Student: How does this starting nanobody sit on its target, a MoaD/ThiS family protein from a Deltaproteobacteria bacterium?

Target: MSIRVRFLSAFQDLTEGRKVFTVEGDRVLSALQDLEGQVPGLREKLRLSEGTIHPAYHLFLLRKGRQLLCQDLHQALEDGDELVITPVISGG

Starting design: QVQLVESGGGLVQAGGSLRLSCAASGYTHSIEISGWYRQAPGKERELVAGIIVDLGIIYYADSVKGRFTISRDNAKNTVYLQMNSLKPEDTAVYYCAAMIDSPSGDQYWGQGTQVTVSS

Computed backbone of the complex, before any changes:
């Protein structure tokens, strides 16, 4: 299924200014893998391992007006879902 | 340069409430993420609550869900933390933090405000 993925401004250099992507996937991980094929360098920046997001980032799932912080990349996707990738403000 | 100033901290009895405010000022007005963090003595700084401003996404640490509410007045560039049902373990210095809409994701921090919850 086709899923929208949105980035915040901290990714602007990596995405060459593009904030919204359309990807194919039936699970969060497969959608991220498709996204990584469209955005060179994203996998290395975003993921620690096959199933783990780098703690410098949050991944939110927006579903029917609700939001979920994704902690399980095997989470199934539904029609109308949107993913949001954000930096985490880290103590400095 | 963005400056963040917290207010509203103090001493309160367990079960009580406090409302923290964080006013943003300076040359930059495009804040993309606002949040509250806290640091108790001998512990690492931890996230309490955050807002992704333009998307309206709000998130909380598990330890404060249902007790704390983050909100934002966009016209005043001010973020609030309503803290209800306070517990002694909520005792910490509370910091306001913001990330602006820049390619580098520049971050700014307030000086902190002390919250002390007596038993």
């Amino acid at each position: 299924m086709s899923i929208r993925v949105r980035f915040l401004s901290a990714f602007q250099d990596l995405t060459e200014g593009r904030k919204v992507f359309t990807v194919e996937g039936d699970r969060v991980l497969s959608a991220l893998q498709d996204l990584e094929g469209q955005v060179p360098g994203l996998r290395e920046k975003l993921r620690l391992s096959e199933g783990t997001i780098h703690p410098a980032y949050h991944l939110f799932l927006l579903r029917k007006g609700r939001q979920l912080l994704c902690q399980d990349l095997h989470q199934a996707l539904e029609d109308g879902d949107e993913l949001v990738i954000t930096p985490v403000i880290s103590g400095g | 340069q963005v400056q963040l100033v917290e207010s509203g901290g103090g001493l309160v009895q367990a079960g009580g409430s406090l409302r923290l405010s964080c006013a943003a000022s300076g040359y930059t007005h495009s804040i993309e993420i606002s949040g509250w963090y806290r640091q108790a003595p001998g512990k690492e700084r931890e996230l309490v609550a955050g807002i992704i401003v333009d998307l309206g996404i709000i998130y909380y640490a598990d330890s404060v869900k249902g007790r704390f509410t983050i909100s934002r007045d966009n016209a005043k560039n001010t973020v609030y933390l309503q803290m209800n049902s306070l517990k002694p373990e909520d005792t910490a210095v509370y910091y306001c933090a913001a990330m602006i809409d820049s390619p580098s994701g520049d971050q700014y921090w307030g000086q902190g405000t002390q919250v002390t919850v007596s038993s």

Tutor: The structures and binding verdicts here all come from computation, not experiment. Numbering is sequential along each chain, not by antibody convention. The binder's CDR2 covers the target's strands around Phe60, CDR1 meets target Leu8 and Ser9, and CDR3 and framework residues surround Ile89 in the target's tail.

Student: The first step puts asparagine in place of Gly56, which grazes target Gln67, and glutamate in place of Gln107, which rests on target Ile89. Would that make the binder better?

Tutor: Probably, yes, so this becomes the working design. Asn56 still only grazes, while Glu107 adds hydrogen bonds to target Ser90 and the Ser90 and Gly91 backbone. A carboxylate suits exposed backbone NH groups, which may explain the pair's gain.

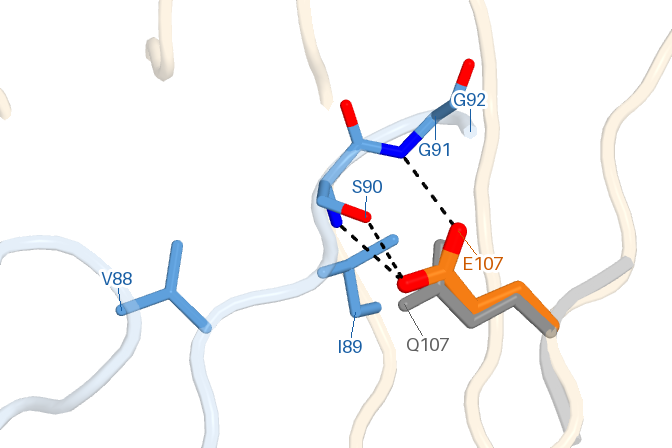
Glutamate (orange) in place of Gln107 (gray), beside target Ile89, Ser90 and Gly91 (blue). Each close-up shows one of several predicted models, with close polar atoms joined by dashes; some don't hold up in repeat predictions, and the text doesn't count them.

Student: Now threonine in place of Ile58, whose backbone bonds to target Gln67, aspartate in place of Ile100, without steady contact, and histidine in place of Pro103, against target Gln12. Is association less stable?

Tutor: No, it is predicted to be more stable, and all three mutations stay. Thr58 loses that bond, but His103 hydrogen-bonds to target Gln12 and Asp13. The binder's Asp101 backbone also bonds to Gln12, and its Arg45 to target Gly91. These polar links may help, though no mutation is isolated.

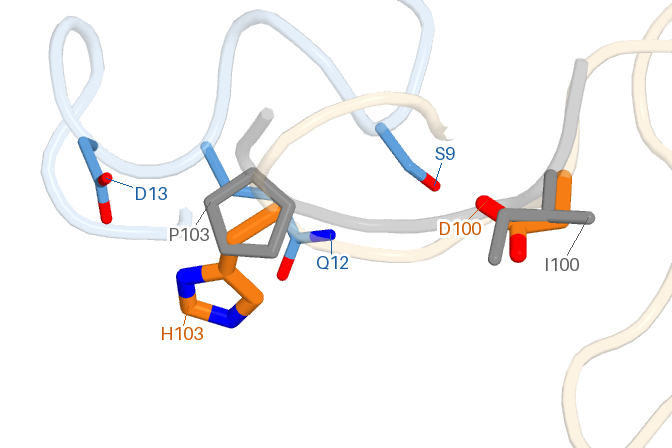
Histidine in place of Pro103 and aspartate in place of Ile100, with target Gln12 and Asp13.

Student: Glu32 bonds to target Ser9 and Lys19, and Ile57 packs against target Phe60, Leu62, Gln67 and Val84. Does histidine in place of Glu32, methionine in place of Ile57 and threonine in place of His103 hurt binding?

Tutor: Yes, predicted binding suffers badly. His32 loses the hydrogen bonds and salt bridge, Met57 misses Val84, and Thr103 only brushes Asp13. The damage may be shared.

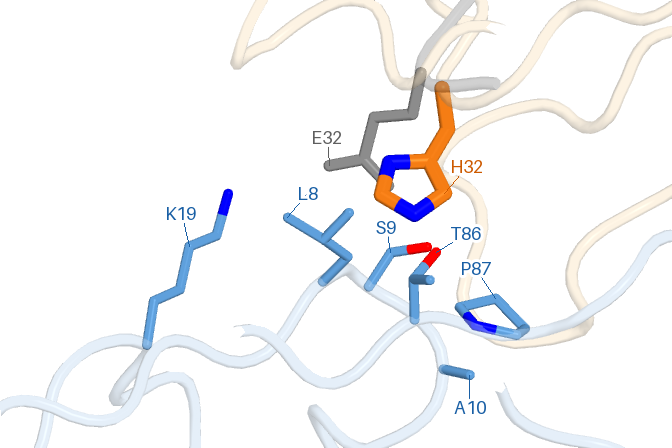
Histidine in place of Glu32, near target Ser9 and Lys19.

Student: Tyr59 lies against target His58 and Phe60, Ala97 against Ile89, and Ser102 skims the target's helix at Gln12. Is threonine in place of Tyr59, proline in place of Ala97 and isoleucine in place of Ser102 a downgrade?

Tutor: Yes, a large predicted downgrade, with no reliable binding arrangement. Proline may distort the strand entering CDR3, but that is conjecture.

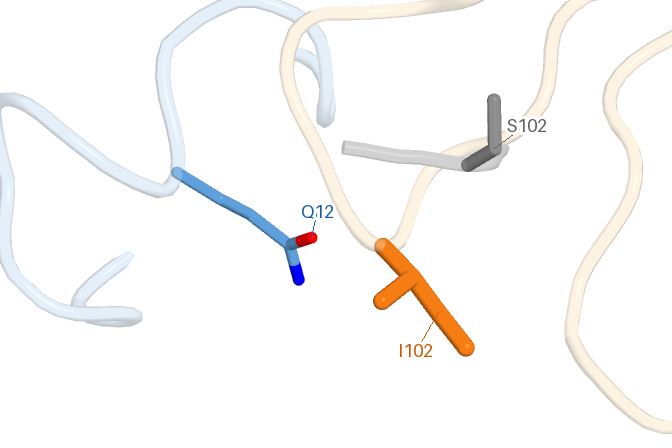
Isoleucine in place of Ser102, near target Gln12.

Student: Take proline in place of His103, giving up its bonds to the helix, and threonine in place of Asp106, which has no steady contact. Better, worse or equivalent?

Tutor: Equivalent, as predicted, so the working design stands. Pro103 still touches target Gln12, while binder Arg45 and Glu107 release target Gly91. The histidine's bonds therefore seem dispensable.

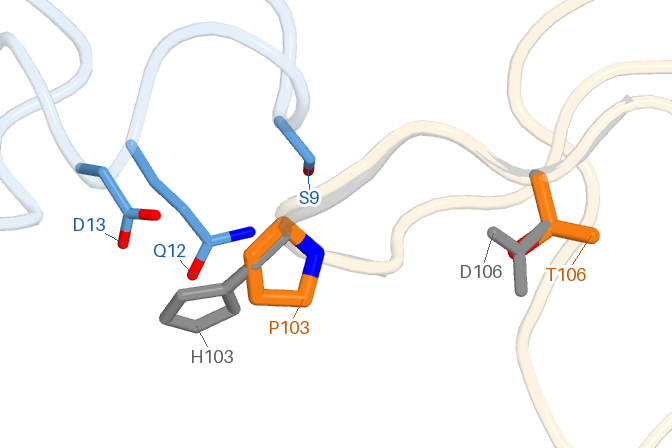
Proline in place of His103 and threonine in place of Asp106, with target Gln12 and Asp13.

Student: Ile52 contacts target Leu8, Phe60 and Thr86, and Met99 contacts Pro87 and Ile89. Would tyrosine in place of Ile52, tryptophan in place of Met99 and phenylalanine in place of Ile57, also on Phe60, improve things?

Tutor: Probably not; it looks far worse, and no dependable complex emerges. Three bulky rings may overfill surfaces that are already covered.

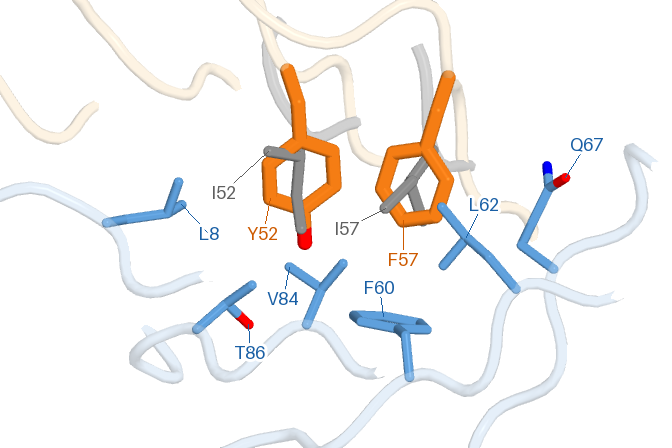
Phenylalanine in place of Ile57 and tyrosine in place of Ile52, around target Leu8, Phe60 and Val84.

Student: Does leucine in place of Ile52, with arginine in place of Tyr59, both touching target Phe60, destabilize association?

Tutor: Yes, the modelled association is less stable. Both keep their partners, and Arg59 adds a hydrogen bond to target His58, though binder Arg45 releases Gly91. Side-chain shape may matter more than the added bond.

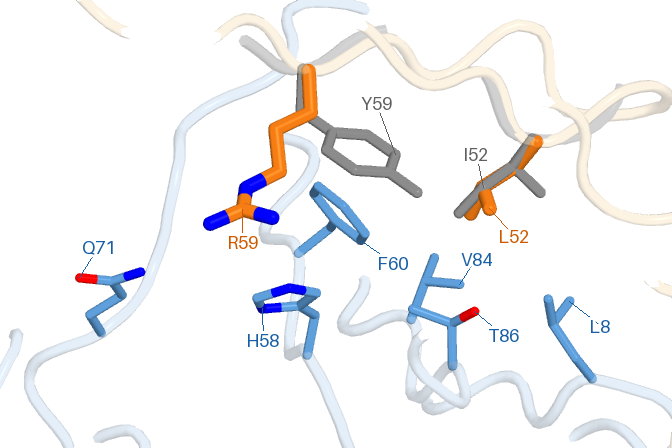
Leucine in place of Ile52 and arginine in place of Tyr59, by target Leu8, His58 and Phe60.

Student: Does valine in place of Glu32, the partner of target Ser9 and Lys19, plus methionine in place of Ala97, beside target Ile89, hurt?

Tutor: Yes, severely, in a prediction that finds no convincing fit. Valine cannot make glutamate's polar bonds, and methionine may crowd Ile89.

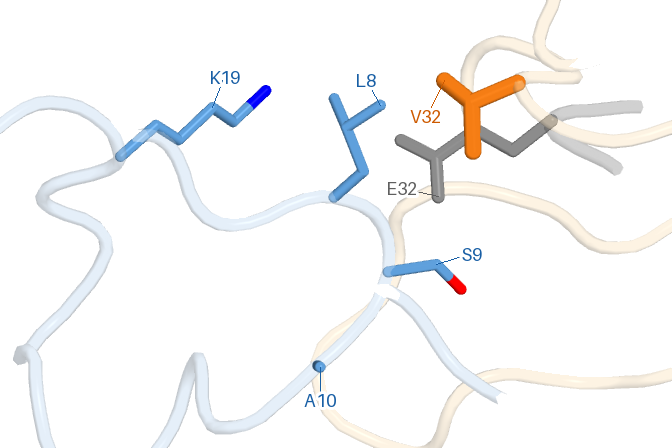
Valine in place of Glu32, near target Ser9 and Lys19.

Student: Consider glutamate in place of Ile57 and arginine in place of Tyr59, both on the target's strands, with valine in place of His103, on its helix. A downgrade?

Tutor: Yes, a steep predicted one, leaving the binder's placement uncertain. Burying charge against target Phe60, Leu62 and Val84 is a plausible cost.

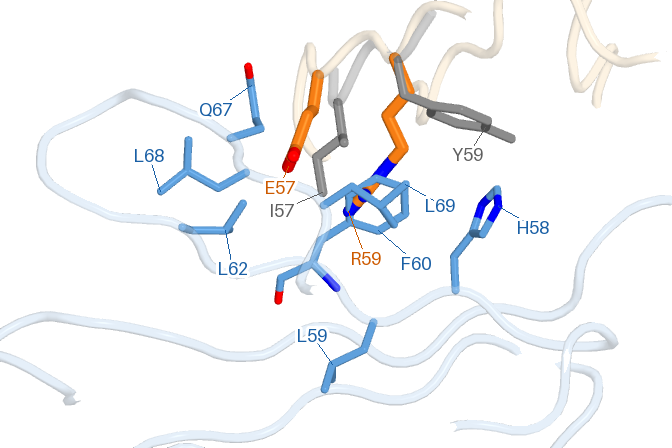
Glutamate in place of Ile57 and arginine in place of Tyr59, overlaid on the earlier pose by target His58, Phe60 and Leu62.

Student: How about phenylalanine in place of Ile52, on target Leu8 and Phe60, and leucine in place of His103, on target Gln12 and Asp13?

Tutor: A much worse binder is predicted. Both keep their neighbours, but Leu103 makes no hydrogen bonds, and the binder's Glu32 salt bridge and Asp101 bond vanish. Since proline is tolerated at 103, I suspect the added bulk shifts the loops.

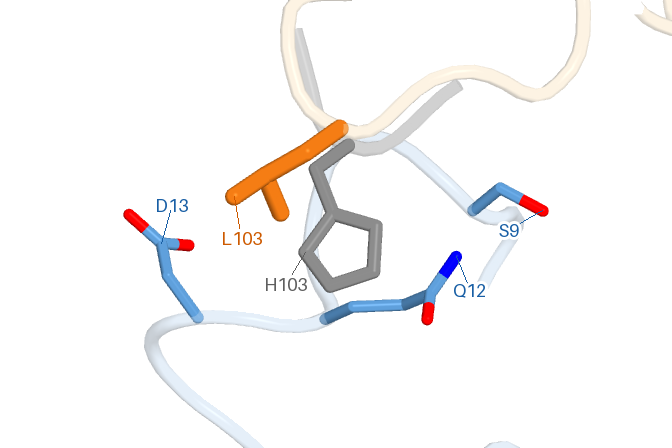
Leucine in place of His103, near target Gln12 and Asp13.

Student: Would aspartate in place of His29 and asparagine in place of Ser34, neither steadily touching the target, make a better binder?

Tutor: Probably, yes, and both join the working design. Neither gains a steady contact, and binder Arg45 loses its bond to target Gly91, so the contacts don't explain this gain.

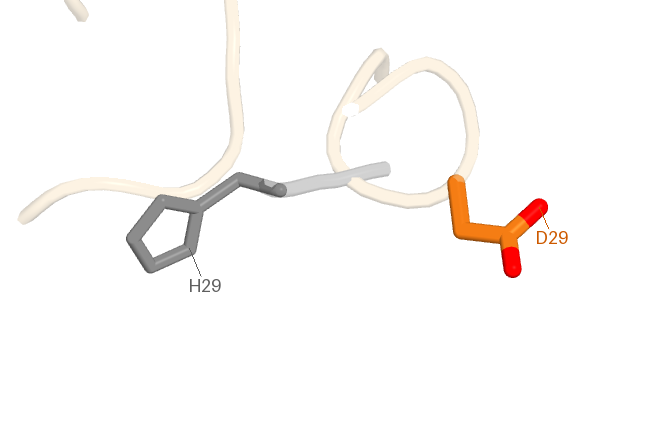
Aspartate in place of His29, with the old binder overlaid on the new pose and no target residue close enough to draw.

Student: Try histidine in place of Asn56 and glutamine in place of Thr58, both grazing target Gln67, with leucine in place of Tyr59, on target His58 and Phe60. Less stable?

Tutor: Yes, association is expected to weaken. Gln58 gains a backbone bond to Gln67, but Leu59 trades Phe60 for target Leu69, perhaps forfeiting useful ring packing.

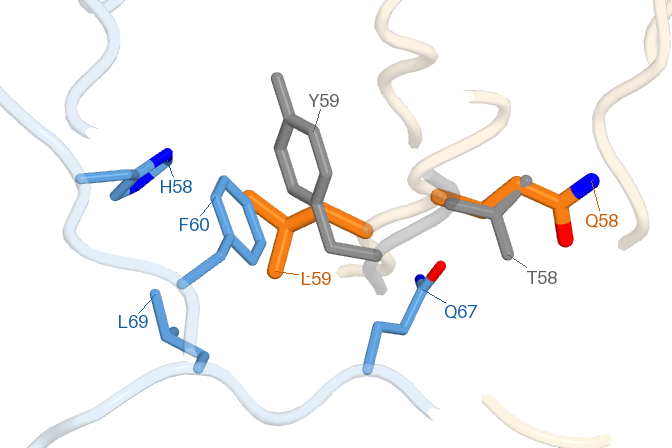
Leucine in place of Tyr59 and glutamine in place of Thr58, with target His58, Phe60, Gln67 and Leu69.

Student: Does phenylalanine in place of Leu55, on target Arg6 and Val84, with threonine in place of Asp101, backbone-bonded to target Gln12, hurt binding?

Tutor: Yes, predicted binding falls sharply. Phe55 additionally reaches target Leu8, and Thr101 leaves Gln12 for Ala10 and Pro87. The new packing may displace the loops.

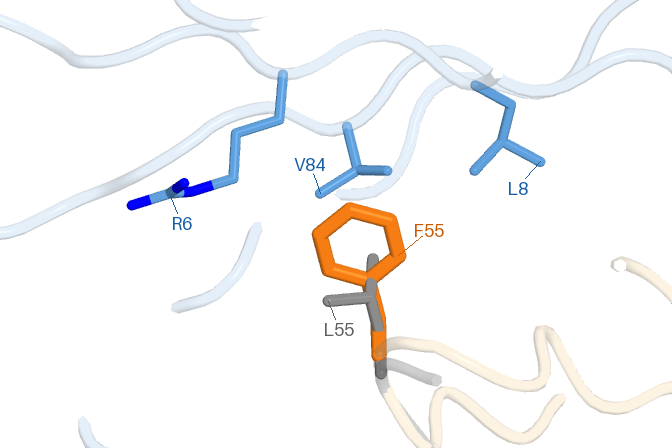
Phenylalanine in place of Leu55, by target Arg6, Leu8 and Val84.

Student: Is asparagine in place of Asp101, again at target Gln12, with glycine in place of Ser102, which skims that helix, a downgrade?

Tutor: No, it is predicted to be a lateral move, and isn't kept. Asn101 preserves the backbone bond, Gly102 still skims, and binder Thr58 bonds to target Gln67. Charge at 101 seems unnecessary.

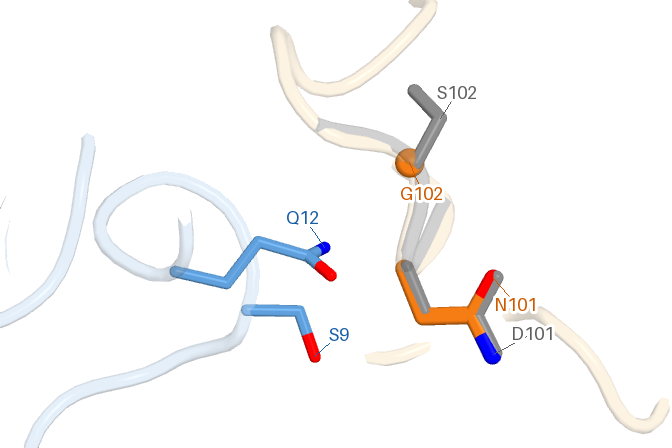
Asparagine in place of Asp101 and glycine in place of Ser102, near target Ser9 and Gln12.

Student: Evaluate phenylalanine in place of Tyr59, on target His58 and Phe60, with leucine in place of Ala98, just touching target Ile89.

Tutor: Far worse, by prediction, yet the unchanged contacts offer no explanation. The missing hydroxyl or leucine's bulk could be responsible.

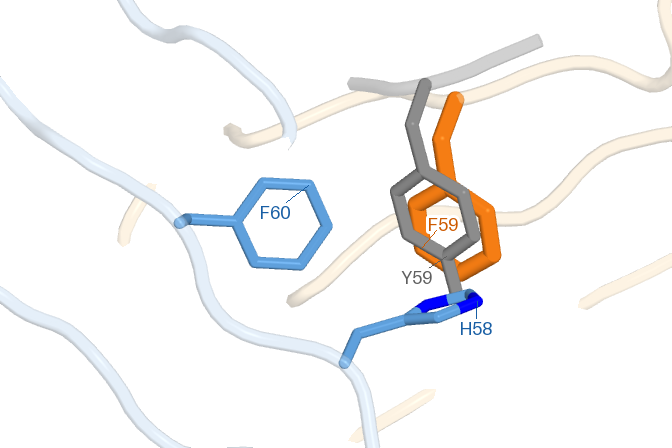
Phenylalanine in place of Tyr59, against target His58 and Phe60.

Student: Would glutamine in place of His103, on the helix, phenylalanine in place of Gly105, grazing target Ala10, and histidine in place of Glu107, bonded to the tail, be better?

Tutor: Probably not; it looks much worse. Phe105 packs against target Ala10, Tyr57 and Pro87, but positions 103 and 107 lose their hydrogen bonds, and binder Glu32 and Asp101 release Lys19 and Gln12. The new packing apparently cannot compensate.

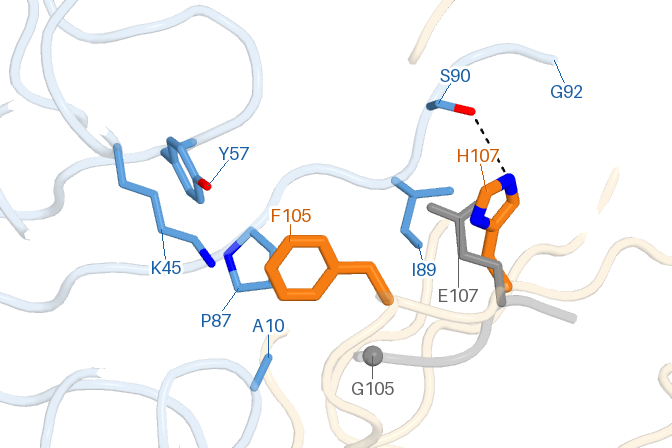
Histidine in place of Glu107 and phenylalanine in place of Gly105, with target Ala10, Tyr57, Pro87 and Ser90.

Student: Which design comes out best?

Tutor: The one carrying steps one, two and eleven, predicted to bind far better than the start, with a confidently modelled interface.

Final design: QVQLVESGGGLVQAGGSLRLSCAASGYTDSIEINGWYRQAPGKERELVAGIIVDLNITYYADSVKGRFTISRDNAKNTVYLQMNSLKPEDTAVYYCAAMDDSHSGDEYWGQGTQVTVSS

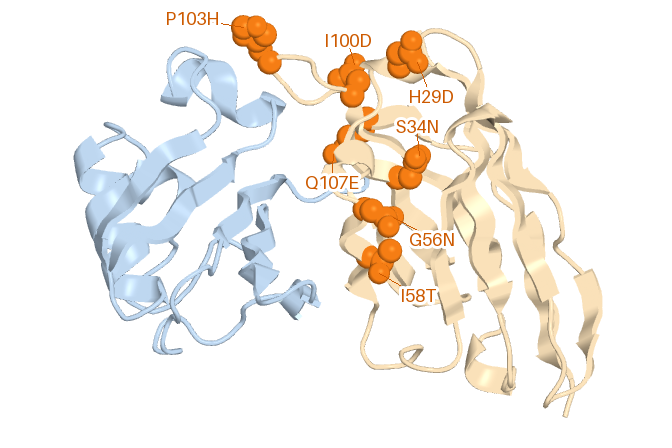
The final complex, with the target pale blue, the binder pale orange and mutated side chains as orange spheres.

Student: So what does this target want?

Tutor: The predictions favor aliphatic binder residues Ile52, Leu55 and Ile57 over the target's Leu8, Phe60 and Val84 patch, with Tyr59 alongside. Binder Ile33, Tyr37, Ala97, Met99 and Trp109 enclose target Ile89. Glutamate suits position 32, facing target Ser9 and Lys19, and position 107, facing Ser90 and Gly91. Near target Gln12, aspartate or asparagine serves at 101, and histidine or proline at 103. Although the mutations all come in groups, the predictions argue against adding bulk, putting charge on the hydrophobic patch, or replacing Tyr59 or either glutamate.